# Fitting a nanobody to a STAS domain

A single arginine stands out on one patch of a STAS domain-containing protein from Micromonospora, where most of its neighbors are small or hydrophobic. That patch is the binding site for the 115-residue nanobody (VHH) examined here. All structures and binding outcomes are computed, and none has been tested experimentally.

Target sequence: MSGLSITSVIRSTGVVVLVLRGSVGHADLAGFRDVLSDTLRARRPGRLEVDFAGVLDVDPAAAGPLAAAICAASSAATLVTVAHAPTVVGRELRLHGGGGLLV

Starting nanobody: QVQLVESGGALVQPGGSLRLSCAASGFTSPPLFSRWYRQAPGKEREWVAGMNSIIDVISYEDSVKGRFTISRDDARNTVYLQMNSLKPEDTAVYYCNVFRDEDYWGQGTQVTVSS

In silico complex, binder last:
């Protein structure tokens, strides 16, 4: 059972937004990676934004793997960015070299 | 005011070379994400090459690997696309894209490869 809900929205600019809601724990990481990978493959967007505005809680143990997945998904063709990052996620992104992905 | 000015597009014979330039002005710091796209007549715009300095990667669309090289001159705030071994299928309008808080696009420069 997952505490994380993910839906996608496409802005008029073509930016794909993954809207996260709920809580992120270790059990949610596989589902998150799958949605991210599937979306990138299906849409091949120029930019994909992961929006944490609806996320109430992130297990600190999950923050590192979550940040790593985001960094790994960003590429020379697709910029993956993070909006409304919780403090623990922002810290982990910077530790993984992905601080520039925070918007 | 942000401006991207592309140059270097020309008519060239197959097997020839061109270097495209994208001069960026109006930025307070160098953009860390730069890409080249192209659009051939009747087709959708396609990504050609990218330089993502945030995560230190450079990559190319498969059909141009080994022939095209993206590079950057920070002193001139300019992104380049070196195009070698040009083929008729490389004929397109080439667009420069940089990202900061939003995407910025150049006007495009025409490359025509014909015998």

Numbering runs sequentially along each chain, without an antibody numbering scheme. The target's site centers on a loop, S74 to T78, flanked by G46, the strand residues R47 and L79, and a helical stretch that includes G100 and L101.

In the starting model, nanobody residues F33, R35, W47, N52, I55 and V57 gather around that loop, while I54 and F99 reach its surroundings. Each candidate carries one substitution in the nanobody and is compared with the incumbent, the best design so far.

## F33T

Does F33T make a better or a worse binder?

Prediction: A much worse one. In CDR1, F33 rests against the target's A76 and L79, whereas the threonine variant has no reliable modelled pose. A short, polar side chain probably cannot cover these hydrophobic residues.

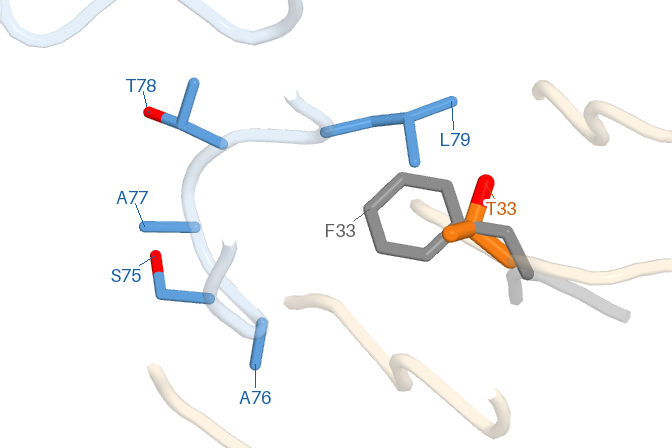
F33T near target A76 and L79, with the old side chain gray, the new one orange and target residues blue. In every panel, a dashed line is a polar contact in that particular model; only those that persist from model to model count as bonds in the text.

## N52A

Does the N52A variant bind more tightly than the incumbent?

Prediction: No, far less tightly. N52, in CDR2, hydrogen bonds to the target's S74 and the backbone of S75. Alanine's methyl group can make neither bond, which may be why no convincing complex emerges.

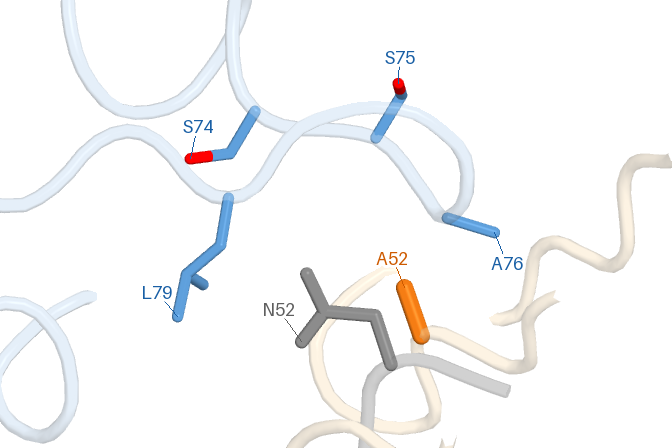
N52A beside target S74, S75 and A76.

## G50R

What is the net effect of G50R on binding?

Prediction: A large loss. G50 in CDR2 only grazes the target's A76, and the arginine variant cannot be placed with confidence. Glycine may be leaving room for the target loop that a long, charged side chain would take up.

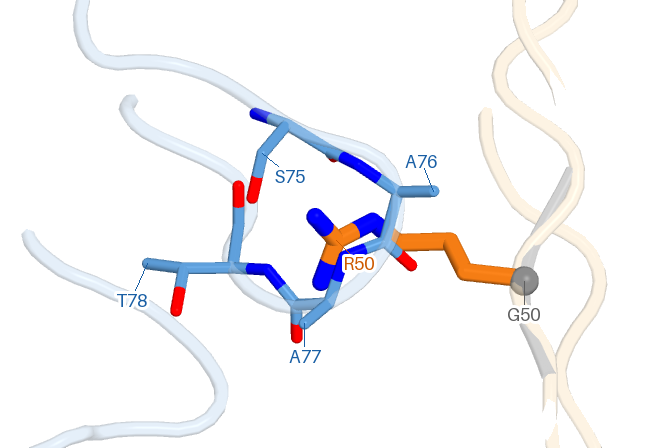
G50R laid onto the earlier design's pose, near target S75 to T78.

## I54L

Would I regret ordering I54L?

Prediction: Probably, as binding gets worse. I54 in CDR2 lies against the target's G100 and L101, and with leucine the pose becomes uncertain. The two side chains are equally large and similarly hydrophobic, so the position of the branch seems to matter.

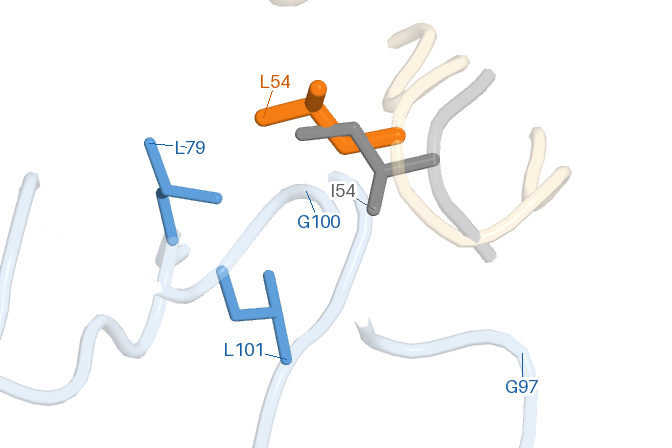
I54L next to target G100 and L101.

## N52D

What happens to binding with N52D?

Prediction: It likely falls sharply. No dependable pose remains to replace the one held by N52's bonds to target S74 and S75. Aspartate keeps asparagine's shape but loses its hydrogen bond donor and adds a charge, suggesting that shape alone is insufficient.

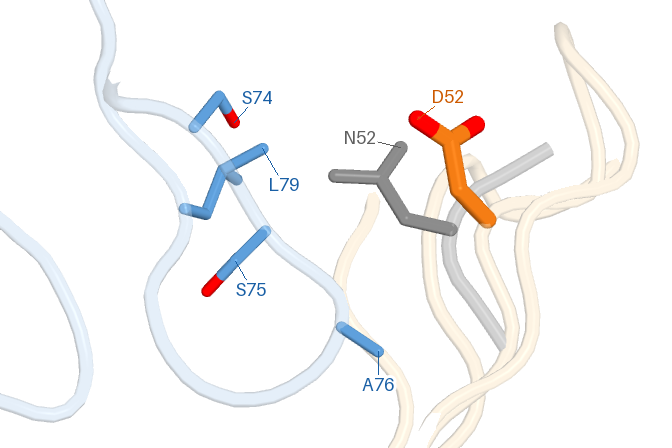
N52D overlaid on the earlier design's pose, beside target S74 and S75.

## S59D

Is the nanobody a better or a worse binder with S59D?

Prediction: A better one. Serine and aspartate at this CDR2 position both just brush the target's A76, so the contacts do not explain the gain. S59D joins the incumbent.

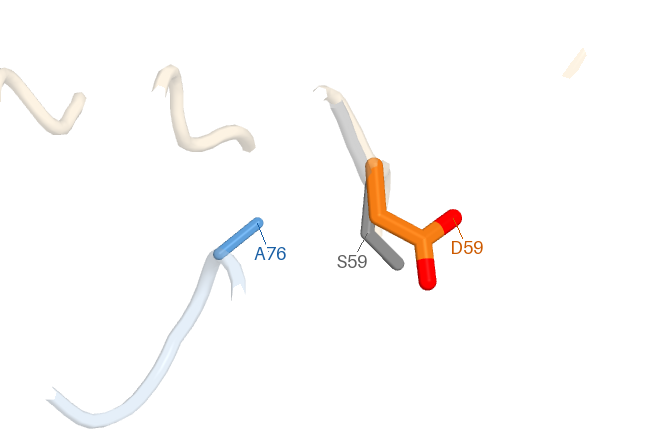
S59D with target A76.

## I55M

Does I55M tighten binding relative to the incumbent?

Prediction: Yes, it binds more tightly. In the incumbent, I55 of CDR2 sits against the target's S74 and S75. Methionine reaches C71 and L101 instead, and nanobody F33 picks up a contact with target T78. The longer, flexible side chain plausibly benefits from trading polar serines for hydrophobic partners. I55M is carried forward alongside S59D.

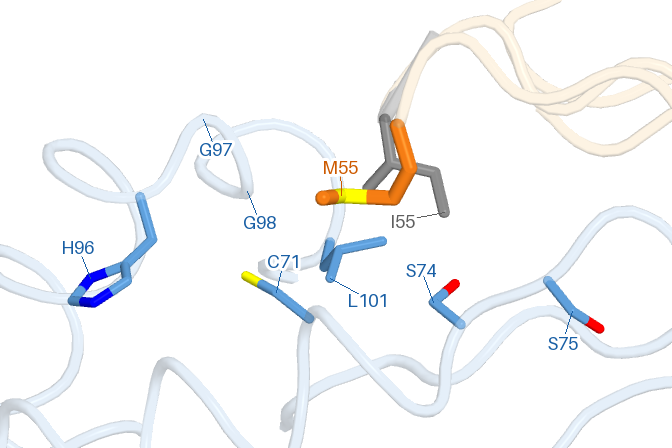
I55M among target C71, S74, S75 and L101.

## M55T

What does M55T do to binding overall?

Prediction: It brings a large net loss. Threonine gives up methionine's packing against target C71 and L101 and hydrogen bonds to the backbone of S74, as nanobody N52 now does too. The added bonds apparently cannot make up for the lost hydrophobic reach, and M55 stays.

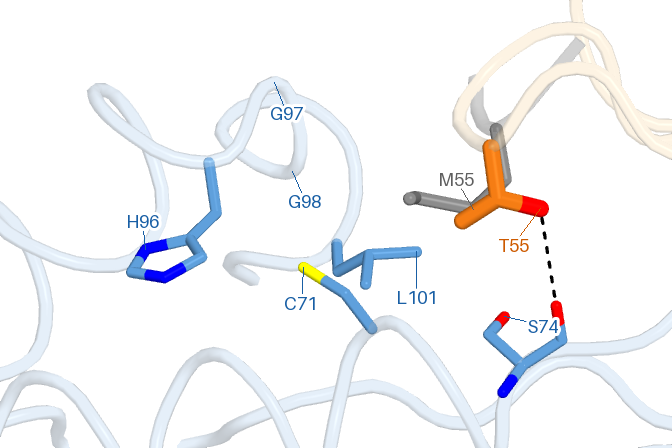
M55T near target C71, S74 and L101.

## F33M

Is F33M an order I would regret?

Prediction: No, it improves binding. Phenylalanine touches the target's A76, T78 and L79, while methionine keeps only A76 and L79. A flexible hydrophobic chain may settle between them more comfortably than a rigid ring, though the contacts alone do not show why. The incumbent becomes F33M+I55M+S59D.

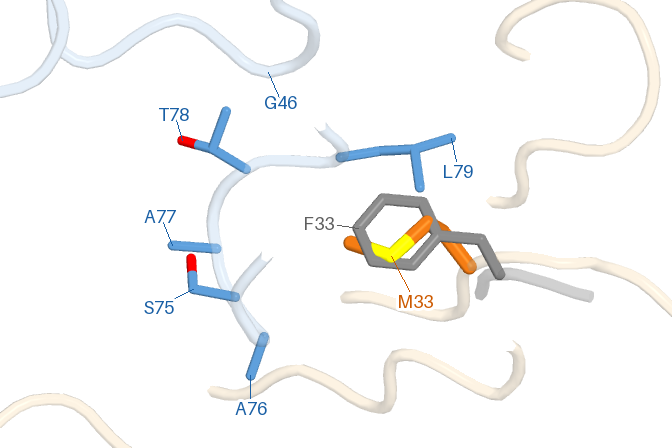
F33M beside target A76, T78 and L79.

## M33R

How does binding respond to M33R?

Prediction: It likely drops steeply. Methionine's fit against target A76 and L79 gives way to an uncertain pose. Arginine has the length, but puts a charge on a hydrophobic spot not far from the target's own R47. Taken with threonine, this suggests that position 33 needs both reach and nonpolar character.

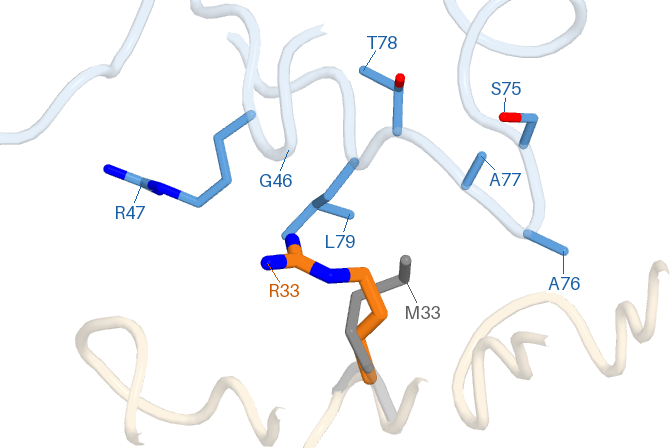
M33R laid onto the earlier design's pose, near target R47, A76 and L79.

## M51R

Does M51R leave the binder better or worse off?

Prediction: Neither, as it stays comparable. Both residues at this CDR2 position make only glancing contact with target A76. The side chain probably points away from the interface, where a charge matters little to the target. The incumbent keeps M51.

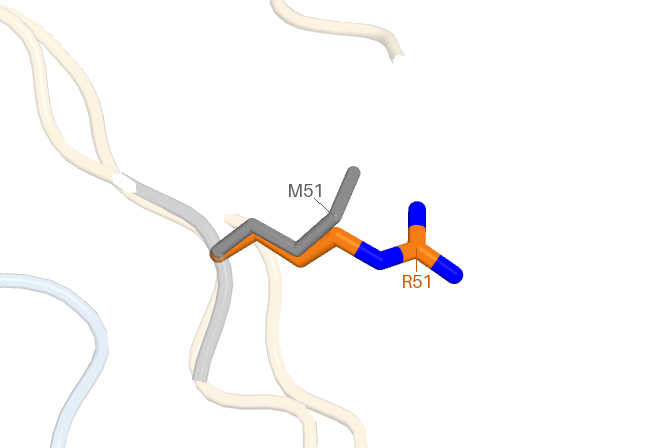
M51R, with no target residue close enough to be drawn.

## N52K

Does the N52K variant hold the target more tightly?

Prediction: No, much less tightly. In the incumbent, N52 nestles against target S75 as well as bonding to its backbone and to S74. Lysine yields no trustworthy pose. It can donate hydrogen bonds, but its charged tip probably overshoots these partners.

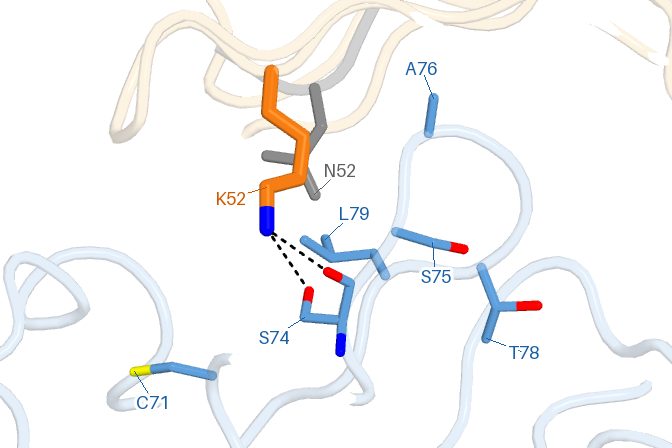
N52K near target S74, S75 and A76.

## D59W

Is D59W a net gain or a net loss for binding?

Prediction: A heavy loss. D59 scarcely meets the target's A76, yet tryptophan leaves the complex without a reliable arrangement. With serine and aspartate both accommodated, a plausible reading is that this edge of the interface suits small polar residues and cannot take a bulky ring.

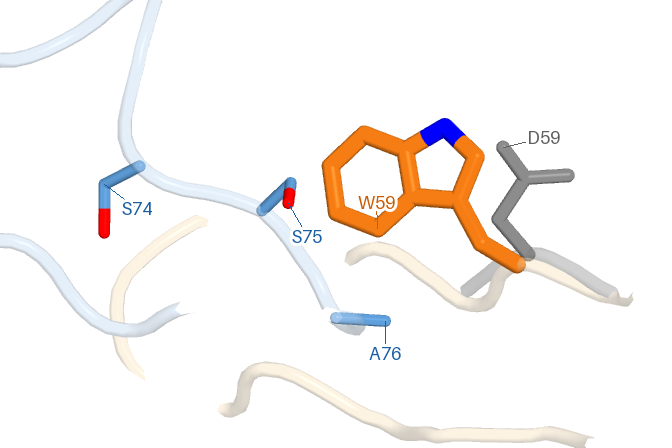
D59W near target S74, S75 and A76.

## V57W

Would ordering V57W be cause for regret?

Prediction: Probably, since binding gets far worse. By this stage, V57 in CDR2 only skims target A76. Tryptophan offers more hydrophobic surface, but the variant has no credible pose, perhaps because the ring crowds the target loop.

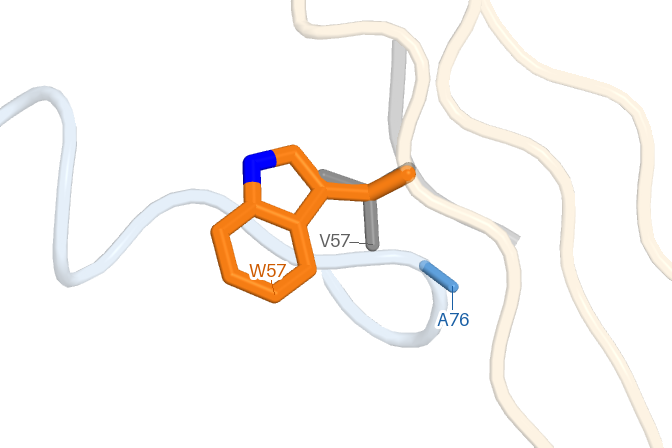
V57W with target A76.

## F99Q

Where does binding go with F99Q?

Prediction: It likely stays put. Glutamine at this CDR3 position lies against target R47 and L79, just as phenylalanine does. Nanobody L32 also gains contact with target L79, and M33 with target A77. An aromatic ring seems dispensable here, but without a clear gain the incumbent retains F99.

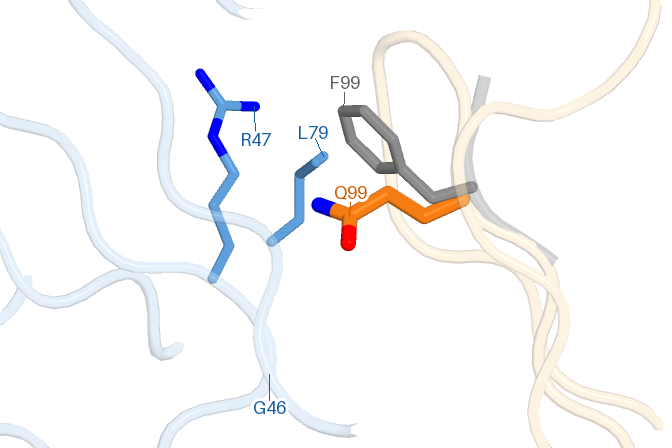
F99Q beside target R47 and L79.

## I54R

Is the I54R variant a better or a worse binder?

Prediction: A far worse one. Isoleucine's contact with target G100 and L101 is lost to an unresolved pose. Neither target side chain can pair with a charge, and since leucine also sets the design back, this spot appears selective for shape as well as chemistry.

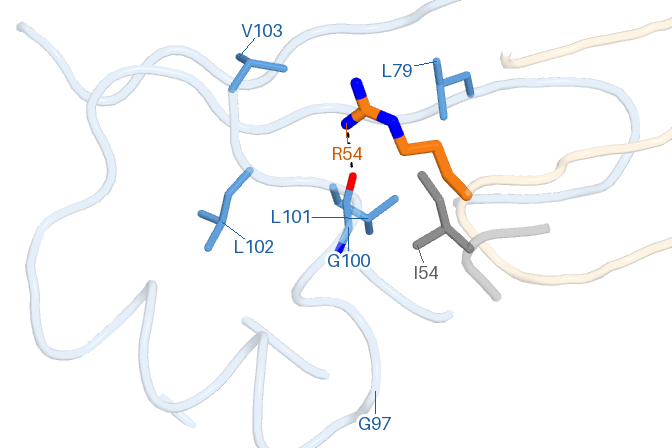
I54R near target G100, L101 and L102.

## N52W

Is binding tighter with N52W than in the incumbent?

Prediction: No, it is far weaker. The modelling finds no settled position for the variant. Tryptophan's large ring system is unlikely to fit where asparagine's small amide bonds to target S74 and S75.

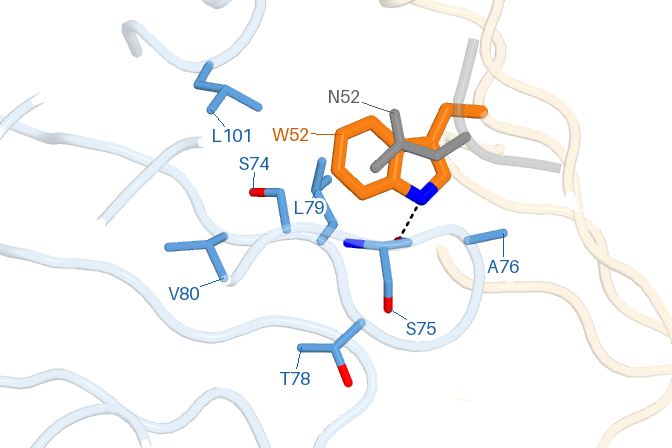
N52W among target S74, S75, A76 and L79.

## R35Y

On balance, how does R35Y affect binding?

Prediction: It causes a large loss. R35, in CDR1, packs against target G46 and A77 and hydrogen bonds to both backbones. Tyrosine keeps only the packing against A77, and the nanobody's framework residue W47 loses its bond to the backbone of target A76. Nanobody V57 gains contact with target S75 and A76, but this apparently cannot replace the network that arginine's multiple donors support.

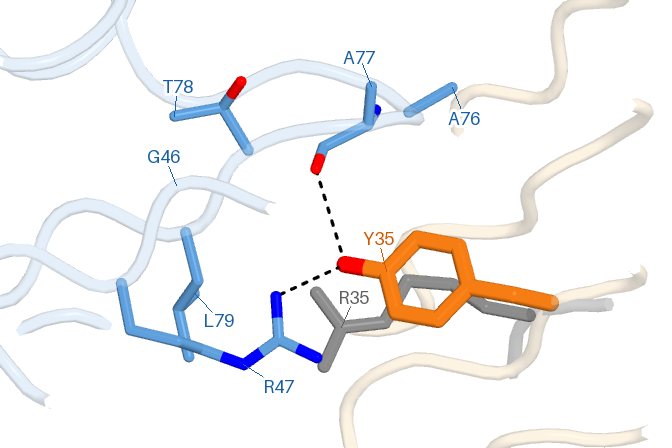
R35Y near target G46, A76 and A77.

## N52P

Would I be sorry to have ordered N52P?

Prediction: Probably, because binding gets much worse. Proline has no side-chain group to bond with target S74 or S75, it constrains the CDR2 backbone, and it gives no dependable pose. Like alanine, aspartate, lysine and tryptophan, it lacks the compact, neutral amide that this position seems to need.

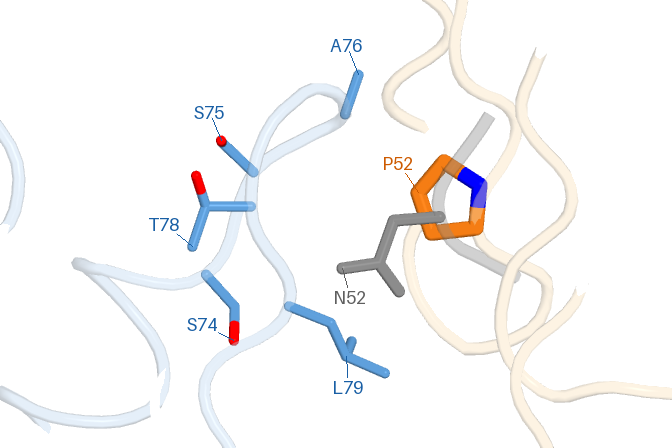
N52P beside target S74, S75 and A76.

## The resulting design

The best design overall is F33M+I55M+S59D. It is predicted to bind far better than the starting nanobody, and its interface is modelled with confidence.

Final nanobody: QVQLVESGGALVQPGGSLRLSCAASGFTSPPLMSRWYRQAPGKEREWVAGMNSIMDVIDYEDSVKGRFTISRDDARNTVYLQMNSLKPEDTAVYYCNVFRDEDYWGQGTQVTVSS

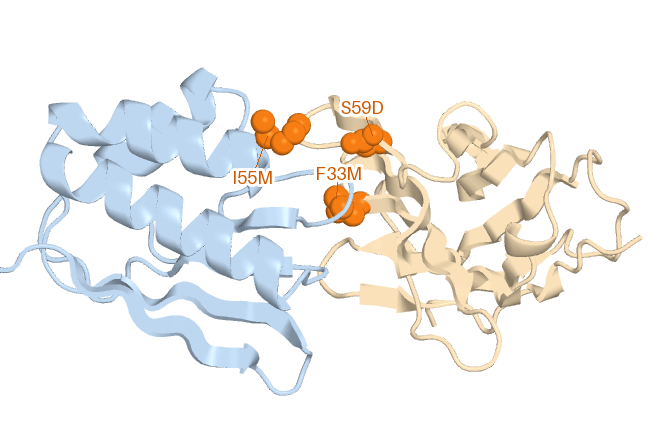
The whole final complex, with the target pale blue, the nanobody pale orange and side chains that differ from the start as orange spheres.

## What this target wants from a binder

The predictions favor precise hydrogen bonding to a target surface whose small side chains leave its backbone accessible. On the nanobody, R35 bridges the backbones of target G46 and A77, W47 bonds to the backbone of A76, and N52 engages S74 and S75. Every replacement tried at 35 or 52 is predicted to be very costly, while W47 itself is never varied.

Around those bonds, the models favor well-fitted hydrophobic side chains. Methionine at nanobody position 33 covers target A76 and L79, isoleucine at 54 meets G100 and L101, and methionine at 55 extends to C71 and L101. Position 99, against target R47 and L79, takes phenylalanine or glutamine about equally well. Position 51 tolerates arginine, and aspartate is preferred at 59 for reasons the contacts leave open.

The predictions argue against threonine at nanobody positions 33 and 55, arginine at 33 and 54, and even the modest change to leucine at 54. They also disfavor large side chains at 50, 57 and 59, where slight contact with the target does not appear to mean room to spare.